# Side-chain swaps in a minibinder against an outer membrane usher protein

The target, an outer membrane usher protein from Gammaproteobacteria, possibly a single domain of it: MLIFETVQGQSAIMNIVRSDGKNIPFAADIYDEQNNIIGNVGQGGQAFVRGIEQEGNIRITWIEEGKPVSCFAHYQQNTTSEKIAQSIILNGLRCQIQ

The starting minibinder, 83 residues long: MLKLKELLFIDENTIFAIFEDDEGIEYFYGLFRNEDDEKEYQLAVNVFGKDGTHLYSNSNIKVSKEYKEEIIEFLKEKIKELQ

Backbone model:
């Protein structure tokens, strides 16, 4: 049985905002649904990641005031997603604090 | 030998690049301008094995503006070599 082509190894630039209006700290780790690190958050909530699928969820983690904090975001590639070289651009990712 | 795979000039504040070595290890670089200090840039790297496994990262590298210009020129020269 052949599985439809997946975008394994697909790189992306993600523009991520916290749902509570605060900034995601530089270097916050980004995990996929398999708990693999796929990148980290840079300045301004912008991240360069590897290994995204057509659709999925990410968990972003950091330490805030001595305590671990996580937020969750859903991403989905669509026909309006911009591309640059072999990377896609995912805008408007809202990361919900848990 | 590192081979440049991608160089992405996102905007005046952000550059991403991907390098690959002879064993298929991929190096995902991000160079970001410090919003509070125009003379300072931050460099982040994430390294992935050829099967896509994340091997390590280093995000605590700060780069002065003078070195940022040199890094950009170096990357541009490498792109010319790849044609």
């Amino acid at each position: 049985m052949l599985i439809f082509e997946t975008v394994q190894g697909q790189s992306a630039i993600m523009n991520i905002v916290r749902s509570d209006g605060k900034n995601i700290p530089f270097a916050a780790d980004i995990y996929d649904e398999q708990n693999n690190i796929i990148g980290n958050v840079g300045q301004g909530g912008q991240a360069f990641v590897r290994g995204i699928e057509q659709e999925g969820n990410i968990r972003i983690t950091w330490i805030e005031e001595g305590k671990p904090v996580s937020c969750f975001a859903h991403y989905q590639q669509n026909t309006t997603s911009e591309k640059i070289a072999q990377s896609i651009i995912l805008n408007g990712l809202r990361c919900q604090i848990q | 030998m590192l081979k440049l795979k991608e160089l992405l000039f996102i905007d005046e504040n952000t550059i991403f690049a991907i390098f690959e070595d002879d064993e298929g290890i991929e190096y995902f670089y991000g160079l970001f301008r410090n919003e509070d200090d125009e003379k300072e840039y931050q460099l982040a790297v994430n390294v992935f094995g050829k099967d896509g496994t994340h091997l390590y990262s280093n995000s605590n590298i700060k780069v002065s503006k003078e070195y940022k210009e040199e890094i950009i020129e170096f990357l541009k020269e490498k792109i010319k070599e790849l044609q």

The site is mostly strand surface, including the target's Ile13, Asn40, Gln43, Gln46, Phe48 and Arg50, with loops contributing Phe26, Ile37 and Ile84 to Gln86. The binder faces it with four strands. Nothing was assayed, and all structures and effects on binding are model predictions. Each design is compared with the working design, the best one up to that point.

## 1. A44I

The A44I variant is predicted to bind more strongly than the starting design. In binder strand 4, Ala44 only grazes the target's Phe26 and Asn40, whereas isoleucine rests against both, probably filling spare room. The binder's Phe28 also gains contact with target Val49. This becomes the working design.

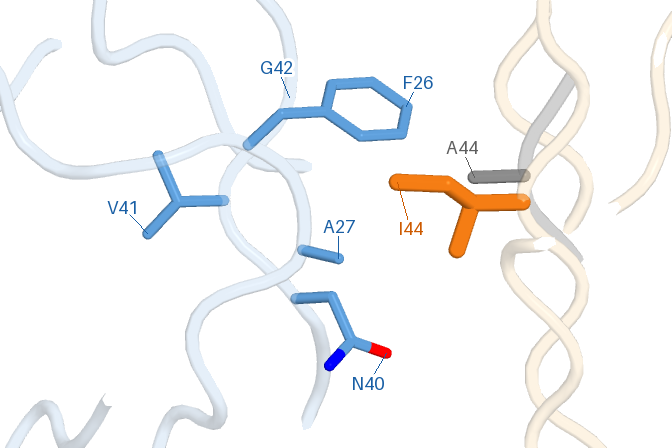
A44I near target Phe26 and Asn40, with the old side chain gray, the new one orange and target residues blue. These views use one predicted model apiece and draw its polar contacts as dashes; some don't hold up in repeat predictions, and the text doesn't count them.

## 2. I18L

Given I18L, the model expects greatly diminished binding. Ile18, in binder strand 2, lies against the target's Phe48, but the leucine variant cannot be placed reliably. The two side chains are equally large and hydrophobic, so branching may matter: isoleucine generally suits strands better. The swap is dropped.

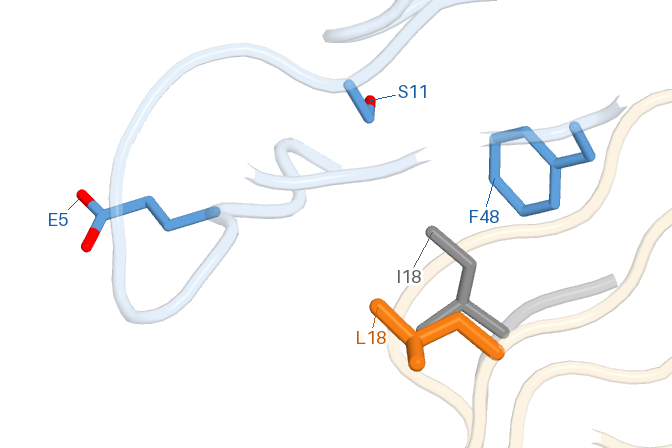
I18L near target Ser11 and Phe48.

## 3. F28M

Against the working design, F28M is predicted to bind more weakly. Phe28, in binder strand 3, covers the target's Ser11, Phe48, Val49 and Arg50; methionine misses Ser11. Elsewhere, binder Ile44 reaches target Ala27, while binder Thr14 loses a hydrogen bond to target Gln46. A flat ring probably fills this patch better than a flexible chain, and Phe28 stays.

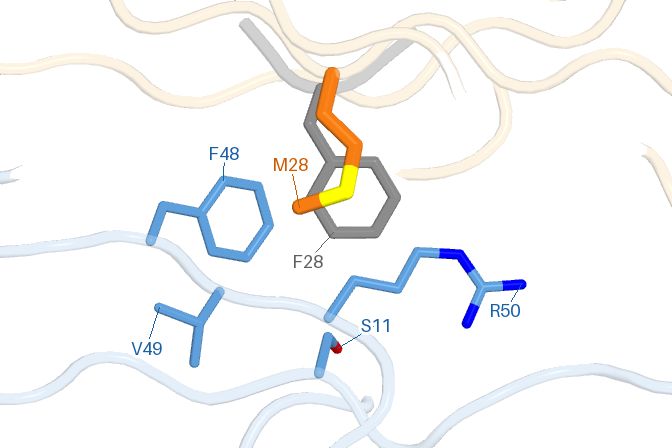
F28M with target Ser11, Phe48, Val49 and Arg50.

## 4. N46E

For N46E, computed binding is far weaker than that of the working design. Asn46, in binder strand 4, hydrogen-bonds to the target's Asn40, and glutamate leaves no trustworthy model of the complex. A longer, charged side chain may be unable to reproduce that pairing. Asn46 is retained.

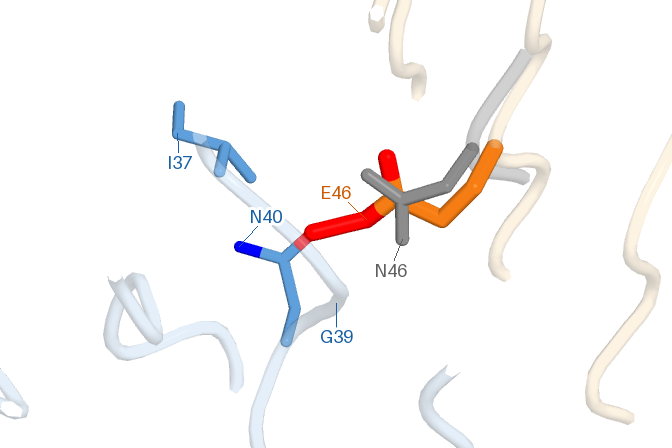
N46E near target Gly39 and Asn40.

## 5. E6I + F28N

With E6I + F28N, the model expects diminished binding. Glu6, in binder strand 1, lies along the target's Ala85 and Gln86 and hydrogen-bonds to Gln86 and Ser87; isoleucine merely brushes target Ser11 and Phe48. Binder Asn28 holds only target Phe48 from the ring's former patch. Either loss could contribute, and neither swap is kept.

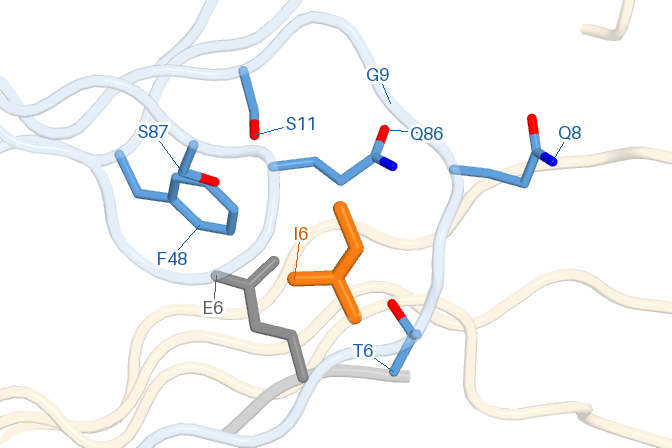
E6I near target Ser11, Phe48, Gln86 and Ser87.

## 6. L8E + I18Y

L8E + I18Y is predicted to bind less tightly than the working design. In binder strand 1, Leu8 touches the target's Phe48 and Ile84, while glutamate touches Ile13 and Ile84. Binder Tyr18 still meets target Phe48, and binder Phe16 gains target Ala47. A charge among hydrophobic residues is plausibly costly, although the swaps cannot be separated. Both are discarded.

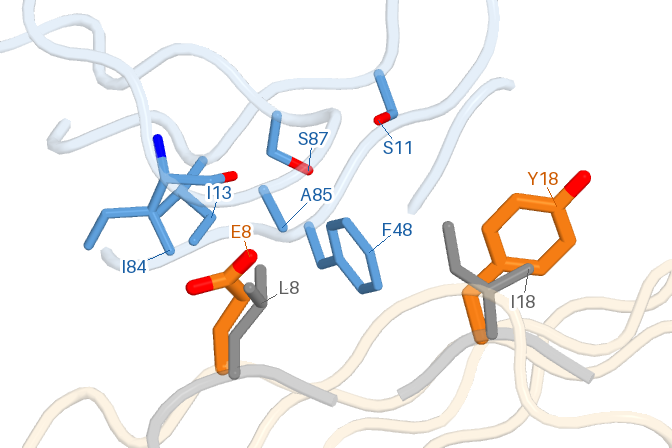
L8E + I18Y near target Ile13, Phe48 and Ile84.

## 7. F28E

Modelled binding of F28E falls far below that of the working design, with no dependable placement on the target. Although target Arg50 offers a positive charge nearby, glutamate apparently cannot replace the ring's broad cover of target Phe48 and its neighbors. Phe28 remains.

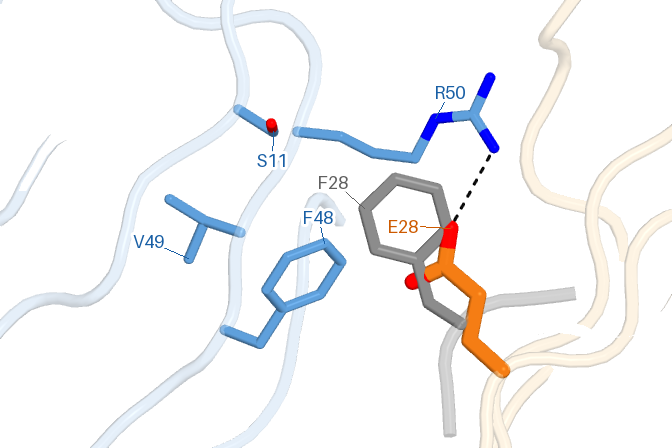
F28E with target Phe48, Val49 and Arg50.

## 8. E6S

Given E6S, expected binding is essentially unaltered. Serine gives up binder Glu6's hydrogen bonds to the target's Gln86 and Ser87 and only skims Ala85. Those bonds therefore seem to add little on balance, perhaps because water competes for them. The working design keeps Glu6.

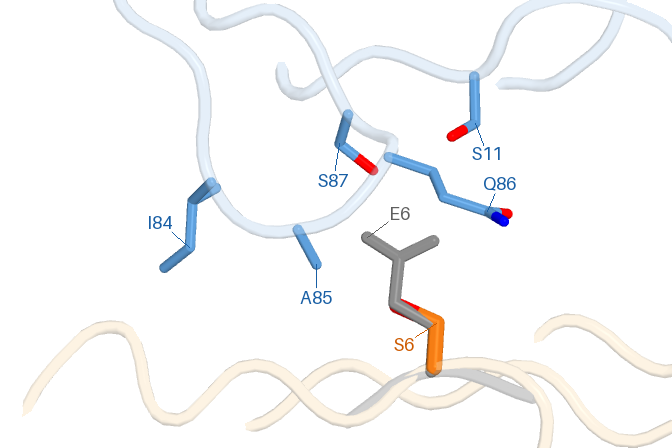
E6S beside target Ala85, Gln86 and Ser87.

## 9. N46L

Compared with the working design, N46L is predicted to bind far more weakly, and its position on the target is uncertain. Leucine is close to asparagine in size but cannot hydrogen-bond to target Asn40. Together with N46E, this suggests that the binder needs both the length and the polarity of Asn46, which stays.

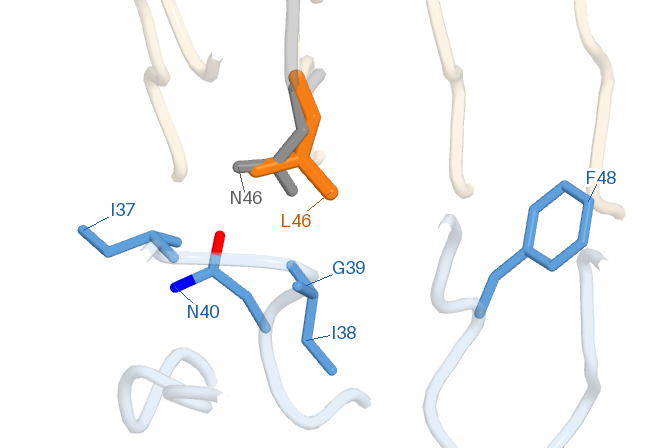
N46L near target Gly39 and Asn40.

## 10. E35M

The E35M variant has predicted binding on par with the working design. Glu35, in a binder loop, makes only glancing contact with the target's Gln43 and Gly44, and methionine with Gln43 alone. Binder Ile10 loses contact with target Ile13 at no evident cost. Position 35 appears peripheral here, and the swap is not adopted.

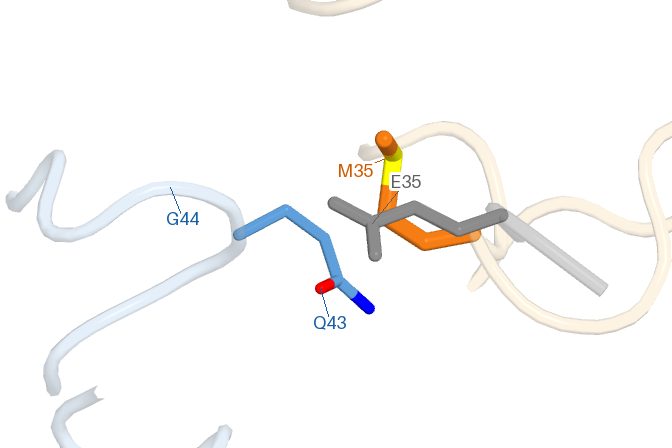
E35M near target Gln43 and Gly44.

## 11. L8I + F32W

With L8I + F32W, the model expects improved binding. Binder Ile8 keeps the target's Phe48 and Ile84 and adds Ile13. In binder strand 3, Trp32 preserves phenylalanine's contacts with target Phe26, Gly42 and Gln43, and its ring NH allows a hydrogen bond to Gln46. Meanwhile, binder Ile10 and Thr14 release target Ile13 and Gln46, respectively. Neither swap can be credited alone, and both enter the working design.

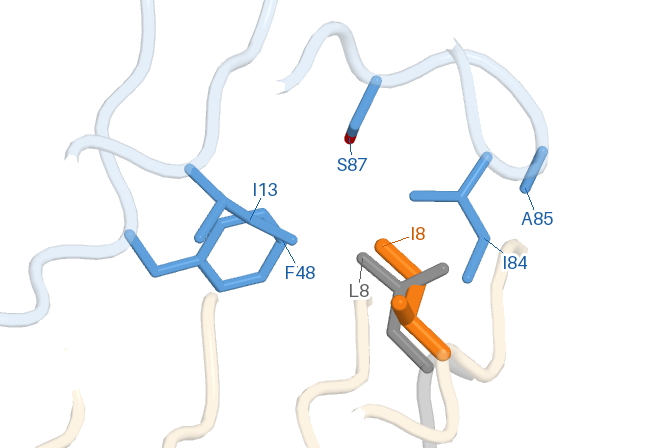
L8I among target Ile13, Phe48 and Ile84.

## 12. W32F + I44F

Set against the new working design, W32F + I44F binds far more weakly in the model. Binder Phe32 lacks the hydrogen bond to target Gln46, while binder Phe44 keeps target Phe26 and Asn40 and adds Ala27. Earlier designs tolerate Phe32, so crowding at position 44 is a possible cause, though it is not tested alone. The pair is dropped.

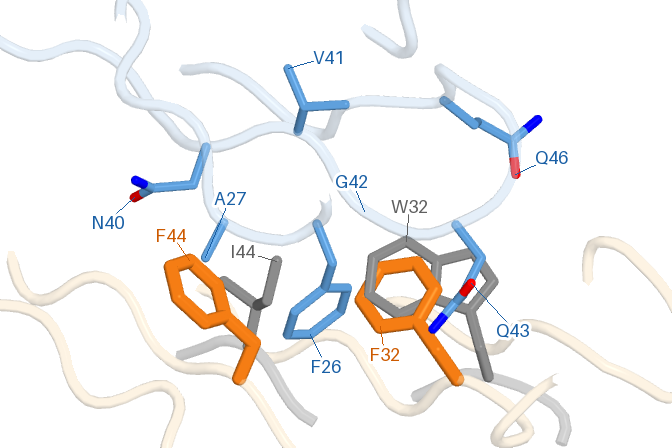
W32F + I44F with target Phe26, Ala27, Asn40 and Gln46.

## 13. G52E

For G52E, predicted binding is weaker than that of the working design. Gly52, in a binder loop, just reaches the target's Arg50, and glutamate finds no lasting partner. Farther away, binder Glu6 trades its contact with target Ala85 and its bonds to the target backbone for a bond to the Gln86 side chain, while binder Ile8 gains Ala85. The loop may need glycine's backbone freedom, and Gly52 is kept.

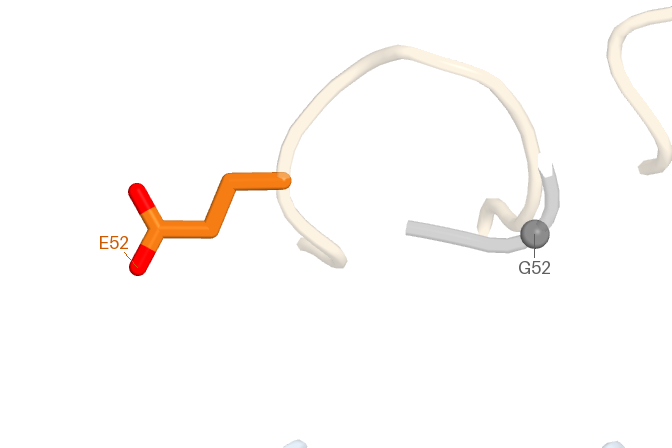
G52E, with the old binder superimposed on the new pose and no target residue near enough to draw.

## 14. F9V + F28D

Given F9V + F28D, the model expects reduced binding. Phe9, in binder strand 1, lightly touches the target's Ile84, and valine has no persistent contact. Binder Asp28 keeps target Phe48 and forms a salt bridge with Arg50, but loses Ser11 and Val49. The result fits a preference for a ring at position 28, although F9V may contribute. Neither swap is retained.

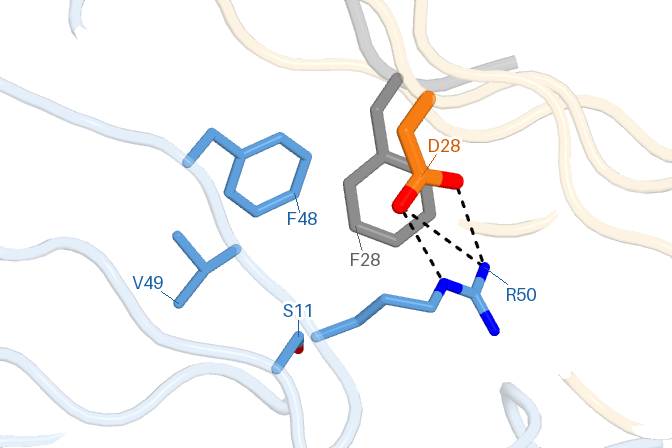
F28D with target Ser11, Phe48, Val49 and Arg50.

## 15. G52D

Relative to the working design, G52D is predicted to bind more weakly. Yet binder Asp52 gains a salt bridge with the target's Arg50 and a hydrogen bond to the backbone of Gly9. These contacts do not explain the decline. As with G52E, replacing glycine may strain the loop, and Gly52 stays.

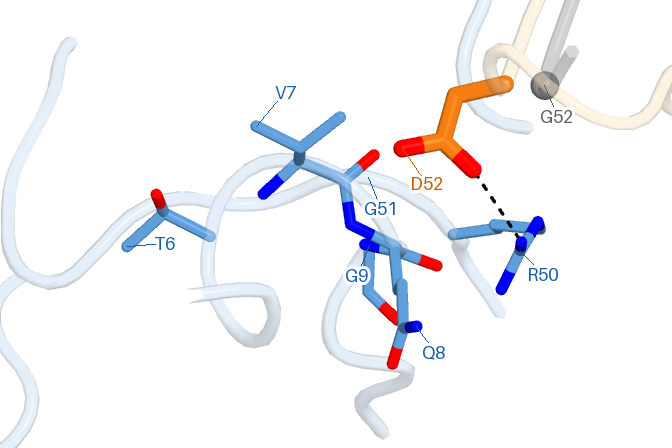
G52D near target Gly9 and Arg50.

## 16. R33V

The R33V variant is predicted to bind far more strongly than the working design. In binder strand 3, Arg33 has only marginal contact with the target's Gln43, whereas Val33 hydrogen-bonds to it through its own backbone. Binder Glu35 also settles against Gln43, and binder Ile8 exchanges target Ile13 for Ala85. Valine favors strand conformations and may hold the backbone in place for this bond. R33V joins the working design.

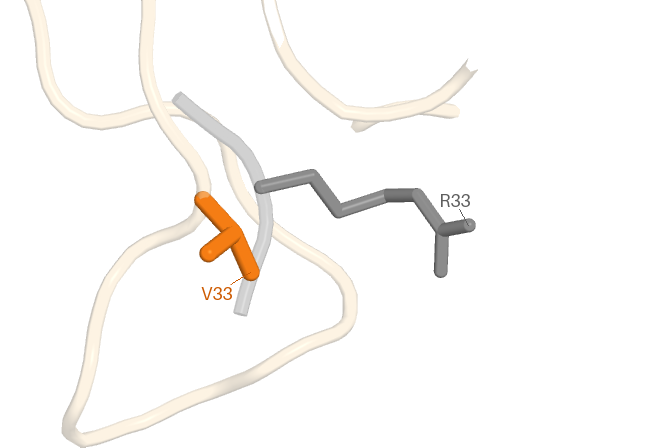
R33V, with no target residue close enough to be drawn.

## 17. E6Y

With E6Y, expected binding is diminished. Binder Tyr6 touches the target's Phe48, Gln86 and Ser87 and still hydrogen-bonds to Ser87, but loses the bonds to the target backbone. Binder positions 6 and 8 both lose target Ala85. Because serine is tolerated without those bonds, the ring's bulk is the likelier problem. Glu6 remains.

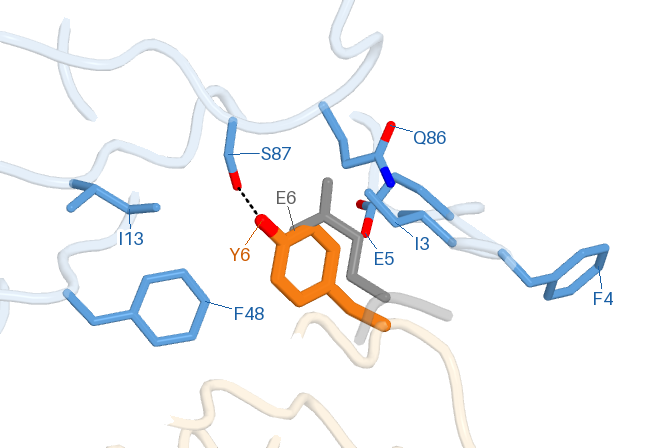
E6Y near target Phe48, Gln86 and Ser87.

## Final design

The best design overall is design 16, carrying L8I + F32W + R33V + A44I: MLKLKELIFIDENTIFAIFEDDEGIEYFYGLWVNEDDEKEYQLIVNVFGKDGTHLYSNSNIKVSKEYKEEIIEFLKEKIKELQ

Its interface is modelled with confidence, and its predicted binding is far stronger than that of the starting design.

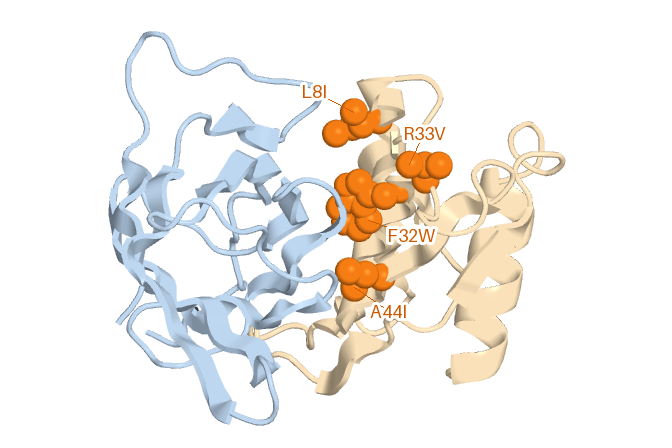
The final complex, with the target pale blue, the binder pale orange and side chains that differ from the start as orange spheres.

## What this target wants from a binder

The predictions favor hydrophobic cover of the right shape around the target's Phe48, supplied by the binder's Phe28 and Ile18 alongside the untested Phe16. At the target's Asn40, they favor a short amide, binder Asn46, with Ile44 reaching over to target Phe26. Near the target's Gln43 and Gln46, they favor a strand-forming valine at binder position 33 and tryptophan at 32, although tryptophan's benefit is seen only together with Ile8, which ends up beside target Ile84 and Ala85.

The predictions disfavor leucine at binder position 18, methionine or polar side chains at 28, glutamate or leucine at 46, tyrosine at 6 and possibly phenylalanine at 44. Serine at 6 and methionine at 35 are tolerated. The final design pairs binder Glu26 with target Arg50, but further acids at positions 28 and 52 bring no predicted gain, even when they form a salt bridge, and position 52 is best left as glycine.